User: How does this nanobody sit on its target, a winged helix-turn-helix domain-containing protein from Pseudomonadota?

Target: RARAEAGTEPQAAAPPAPRRAPDERRFAGFRLLPAERRLLDPAGAEVALTPMEFDLLLTLASNPGQVLTRDRLLRLTPGRPADPLDRSVDIRVTRLRRKLEPDPNNPTLIRTVRGQGYLFSPDG

Starting nanobody: QVQLQESGGGTVQPGGSLKLSCSAAPEFFSTIDLMGWFRQAPGQEREFVAGILAADGILYYADSVKGRFTISRDNAMNAVYLQMNSVKAEDTAVYYCAAVTESNEDIDNLDDFYWGQGTQVTVSS

Predicted starting complex, target first:
């Protein structure tokens, strides 16, 4: 008869998620935890985001259903000067889509509004 | 080792046209998020000219070239092109192809971009 493996401890990839956070946002099975600056996927594992990616996602998720211009996304990101040729927002959206969208080539969470900016659609 | 290869530079008269090309190996080209051109005249800092985002195909132009230059991308040739029309004396510069790839985490730092060796454009007066 096989005996239990004493002394073997599973190692979680990320800390346990809090049961409830006051400012938690949920979308597509993800849990965004602003106070902890963490994003958890539907399986509860932490999604690694750079600080700029996190700030961009938080700005989008805080304004769901609202088209945000590049200028507005730049101004809502702390410490960044406005630059009308700043392409960084578009690159960061591309990278967020790779981490969040089931198919980054057909995004449903972070949508491009041609000529205007980006729209966060947590319900599809 | 140089990952980006520019071509098409040369001498052109004011008001004329010239087409620049920038190509990369297919494996490298597929990793590019943003590709485009900067230029540098003697004694000047490099300045952005035009760029194209691999996702969505969003185009970027410096104000000084809008309406005169057109950037395009050819995935079959693993290349981007800069069509320069109505060129002016102030367009004289070395034109550098530049790319930001998936591996560039600090996308605000130009020193981390991939750069070609440059191609000279001279607008003769």
């Amino acid at each position: 008869r096989a005996r239990a493996e004493a002394g073997t401890e599973p190692q979680a990839a990320a800390p346990p998620a809090p049961r409830r956070a006051p400012d938690e946002r949920r979308f597509a099975g993800f849990r965004l935890l602003p106070a902890e600056r963490r994003l958890l996927d539907p399986a509860g594992a932490e999604v690694a985001l750079t600080p700029m990616e996190f700030d961009l996602l938080l700005t989008l998720a805080s304004n769901p259903g609202q088209v945000l211009t590049r200028d507005r996304l730049l101004r809502l990101t702390p410490g960044r000067p406005a630059d009308p040729l700043d392409r960084s927002v578009d690159i960061r959206v591309t990278r967020l889509r790779r981490k969040l969208e089931p198919d980054p080539n057909n995004p449903t969470l972070i949508r491009t509004v041609r000529g205007q900016g980006y729209l966060f659609s947590p319900d599809g | 080792q140089v990952q980006l290869q520019e071509s098409g530079g040369g001498t052109v008269q004011p008001g004329g046209s010239l087409k620049l090309s920038c190509s990369a190996a297919p494996e490298f080209f597929s990793t590019i998020d943003l590709m485009g051109w900067f230029r540098q005249a003697p004694g000047q800092e490099r300045e952005f000219v035009a760029g194209i985002l691999a996702a969505d195909g969003i185009l970027y132009y410096a104000d000084s070239v809008k309406g005169r230059f057109t950037i395009s991308r050819d995935n079959a040739m693993n290349a981007v092109y800069l069509q320069m029309n109505s060129v002016k004396a102030e367009d004289t510069a070395v034109y550098y192809c530049a790319a930001v790839t998936e591996s560039n985490e600090d996308i605000d730092n130009l020193d981390d971009f991939y750069w070609g060796q440059g191609t000279q454009v001279t607008v003769s007066s």

Expert: All three CDR loops meet an arginine-rich target helix, with hydrophobic side chains around its I91 and acidic ones facing its arginines. Numbering is sequential along each chain. Every structure and binding verdict here comes from computation rather than experiment. Each mutant is compared with the template, the best design so far.

User: What do the binder substitutions D33N and L53Y do?

Expert: D33 forms salt bridges with target R95 and R98, while L53 rests against target D90 and I91. Predicted affinity is far lower, with no reliable pose. Lost charge, crowding or both could explain it.

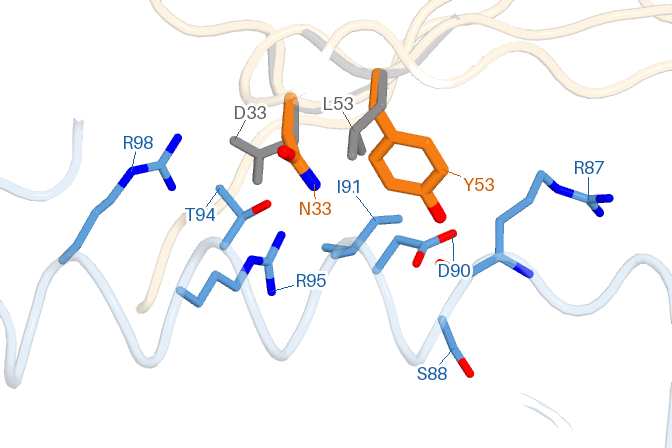
D33N and L53Y are overlaid on the template's pose near target I91, R95 and R98, with old side chains gray, new ones orange and target residues blue. In every panel, a dashed line is a polar contact in that particular model; the text follows the consensus of the predictions, so the two can differ.

User: And T101E with I107E?

Expert: T101's backbone hydrogen-bonds to target R95, and I107 lies against target S88, I91 and R92. This mutant is less likely to bind, by the model. Glutamate may suit I91's nonpolar surface poorly, despite the nearby arginines.

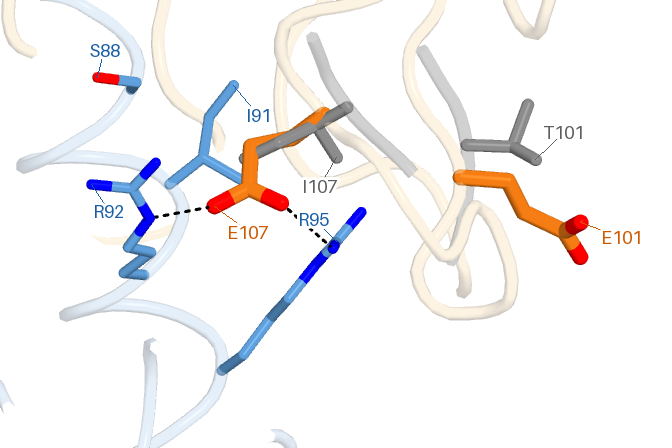
T101E and I107E appear with target I91, R92 and R95.

User: What about Y60Q and E102I?

Expert: Y60 contacts target R87 and hydrogen-bonds to D90; E102 touches target R98. Predicted affinity is much lower. Losing either the broad ring or the acid might be responsible.

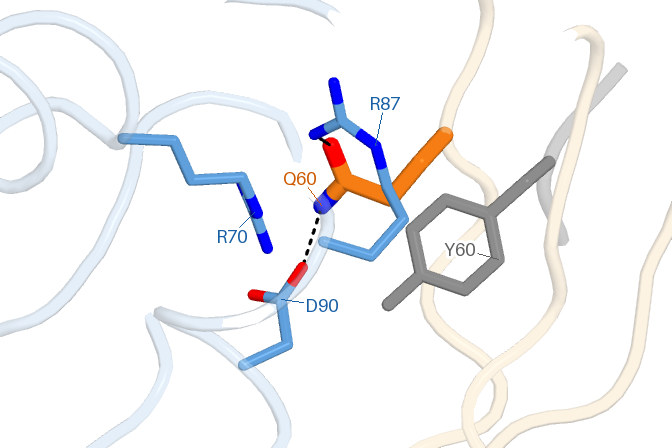
Y60Q is shown beside target R70, R87 and D90.

User: L53V with D108Y?

Expert: L53 meets target D90 and I91, and D108 pairs with target R80 and R92. The model finds binding far less likely. Valine may fall short, and tyrosine cannot form salt bridges.

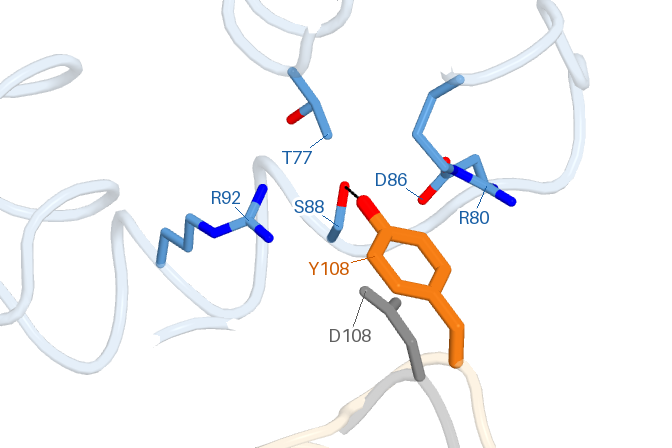
D108Y is drawn with target R80, S88 and R92.

User: How about V100L and I107P?

Expert: V100 grazes target I91 and R95; I107 contacts target S88, I91 and R92. Predicted affinity is about the same, so the template stays. L100 leans on I91 and P107 keeps S88 and I91, but the R92 contact goes, as does binder L34's with target R87. Gains and losses may cancel.

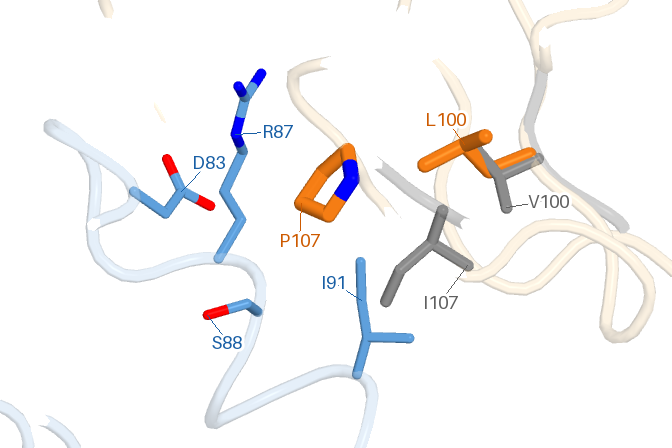
V100L and I107P appear near target S88 and I91, with the template overlaid on the new pose.

User: And V100M with I107D?

Expert: Both original residues border target I91, V100 only lightly. Here predicted affinity is lower. Both mutants with an acid at 107 suffer, suggesting a nonpolar preference, though neither isolates that substitution.

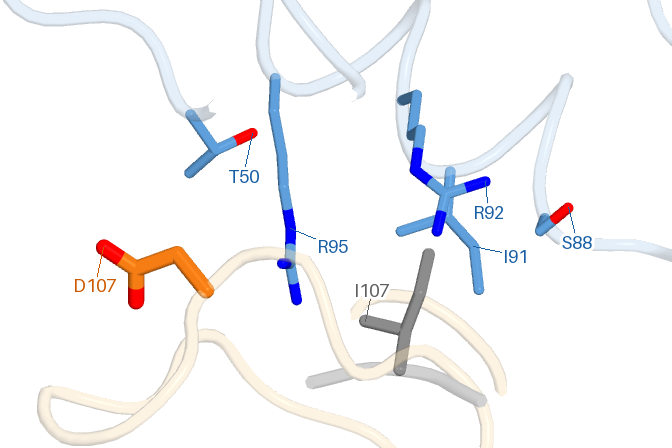
I107D is overlaid on the template's pose beside target S88, I91 and R92.

User: What happens with D33P and Y60F?

Expert: D33 bridges target R95 and R98, and Y60 hydrogen-bonds to target D90. By the model, binding is much less likely. Proline removes the charge and may strain the loop, while phenylalanine lacks the hydrogen-bonding hydroxyl.

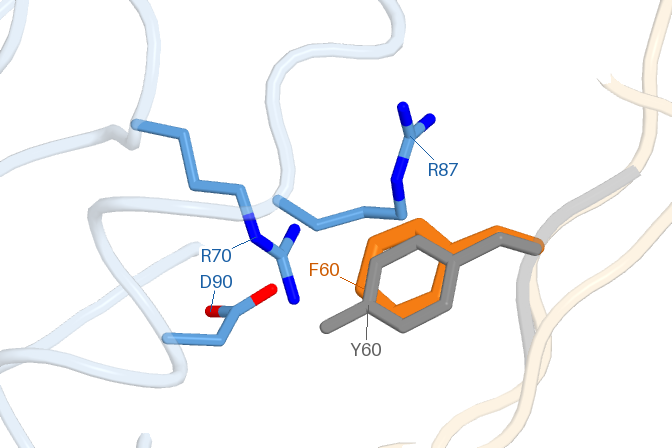
Y60F is overlaid on the template's pose near target R87 and D90.

User: L34Y and L53F?

Expert: L34 touches target R87 and I91; L53 touches target D90 and I91. Predicted affinity ends up far lower. Two larger rings might crowd I91, but there is no dependable pose to check.

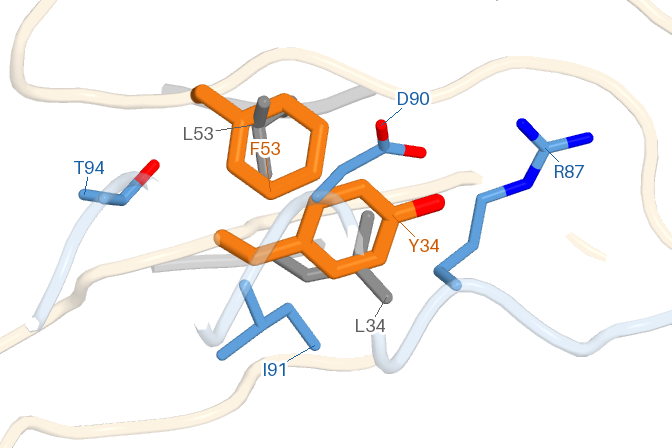
L34Y and L53F are shown with target R87, D90 and I91.

User: What about A55S with Y60I?

Expert: A55 sits against target T94, and Y60 against target R87 and D90. The model rates this pair less likely to bind. Isoleucine cannot supply tyrosine's hydrogen bond, and serine's polarity may also cost something.

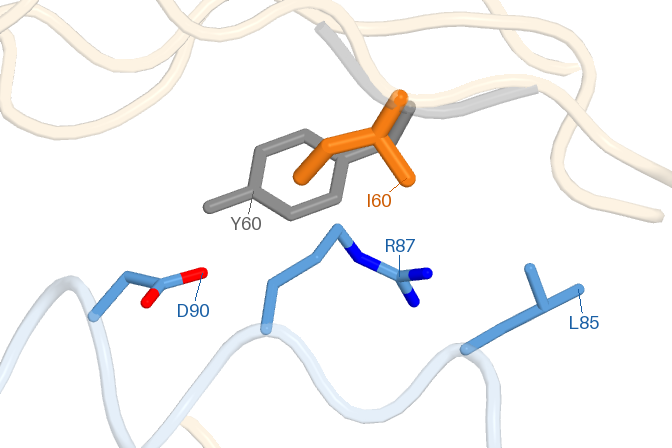
Y60I is overlaid on the template's pose by target L85, R87 and D90.

User: And L34E with Y60W?

Expert: Both original residues touch target R87, with L34 also on I91 and Y60 on D90. The result is lower predicted affinity. Charge beside I91 or an oversized ring at 60 could be the cause.

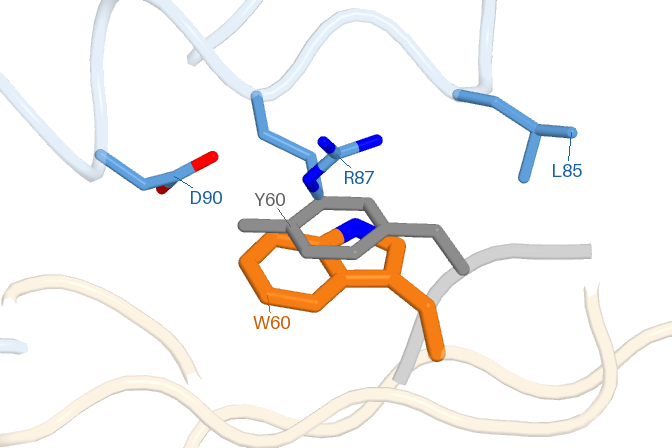
Y60W appears alongside target L85, R87 and D90.

User: D33Y with Y60I?

Expert: D33 pairs with target R95 and R98, while Y60 bonds to target D90. Binding is less likely, according to the model. Neither replacement keeps the original polar chemistry, which plausibly matters.

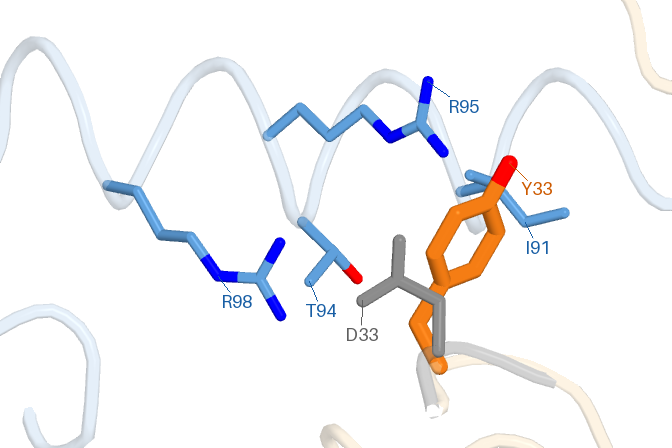
D33Y is overlaid on the template's pose near target R95 and R98.

User: How about D33E and N104I?

Expert: D33 bridges target R95 and R98, and N104's backbone hydrogen-bonds to R95. Predicted affinity is higher, and this mutant becomes the template. E33 keeps both salt bridges and also presses against those arginines, while I104 retains the backbone bond. Glutamate's reach may help, although I104 could contribute too.

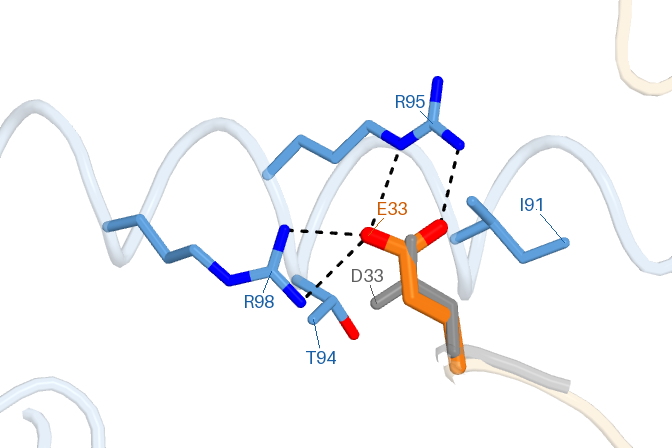
D33E is drawn beside target R95 and R98.

User: What do D56L and D108I do?

Expert: In this template, D56 pairs with target R97 and hydrogen-bonds to T112, with a backbone bond to R114. D108 pairs with target R80, near the like-charged D86. Predicted affinity is far lower. Removing both acids probably sacrifices more than any relief from repulsion repays.

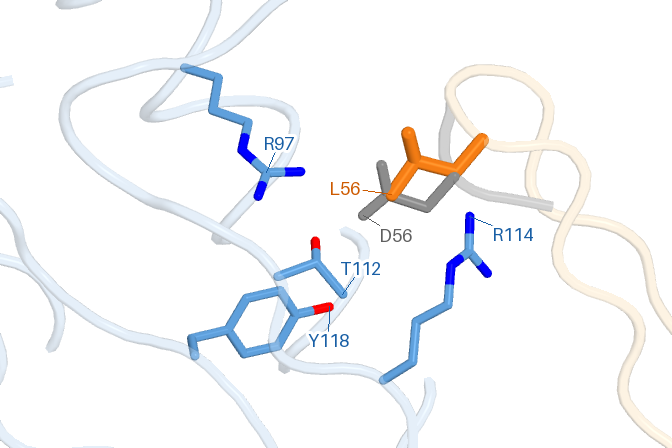
D56L is shown among target R97, T112 and R114.

User: And L34F with E102P?

Expert: L34 contacts target R87 and I91; E102 forms a salt bridge with target R98. This mutant is more likely to bind, by the model, and becomes the template. F34 keeps both partners, binder L53 gains contact with I91, and P102 only brushes R95 and R98. Fuller packing or a stiffer loop may outweigh the lost bridge.

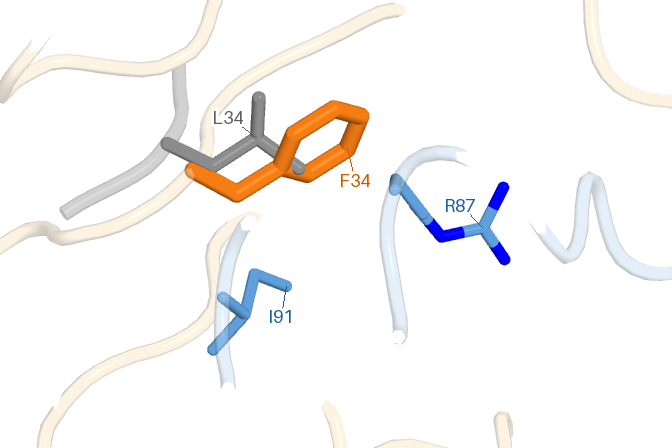
L34F appears with target R87 and I91.

User: What about I58L and V100I?

Expert: I58 skims target R70, D90 and Y118, and V100 now rests on target I91. Predicted affinity is essentially unchanged, so the template stays. L58 remains peripheral, I100 only grazes I91 and R95, and binder D56 loses its bridge to target R97. The contacts don't explain why this costs so little.

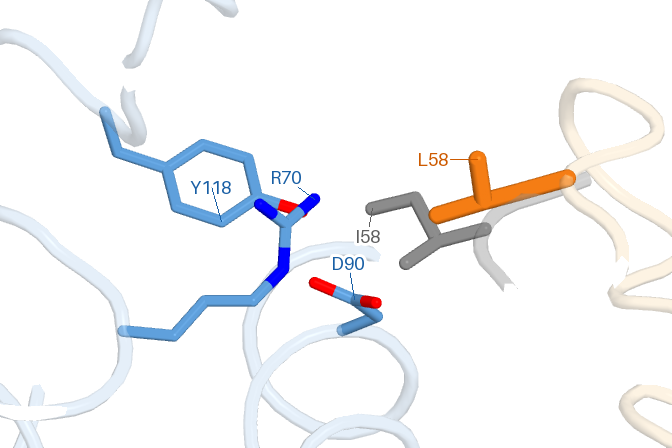
I58L is drawn near target R70, D90 and Y118.

User: Which design is best overall?

Expert: The one carrying D33E, L34F, E102P and N104I: QVQLQESGGGTVQPGGSLKLSCSAAPEFFSTIEFMGWFRQAPGQEREFVAGILAADGILYYADSVKGRFTISRDNAMNAVYLQMNSVKAEDTAVYYCAAVTPSIEDIDNLDDFYWGQGTQVTVSS

Its predicted affinity is far higher than the starting design's, with moderate confidence in the modelled interface.

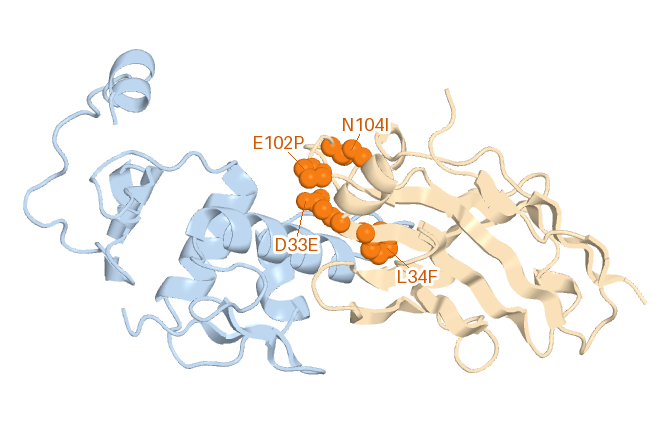
The final complex shows the target pale blue and the binder pale orange, with substituted side chains as orange spheres.

User: What does this target want from a binder?

Expert: The predictions favor a hydrophobic center ringed by acids. Binder F34, L53, V100 and I107 surround target I91. Binder E33 pairs with target R95 and R98, D56 with target R97, and D108 with target R92. Binder Y60 supplies a ring and a hydrogen bond to target D90, while binder positions 101 and 104 hold target R95 through their backbones.

Substitutions come in pairs here, so individual preferences remain inferences. Still, the predictions argue against removing the acids at 33, 56 and 108, replacing Y60 or L53, or placing acids at 34 or 107.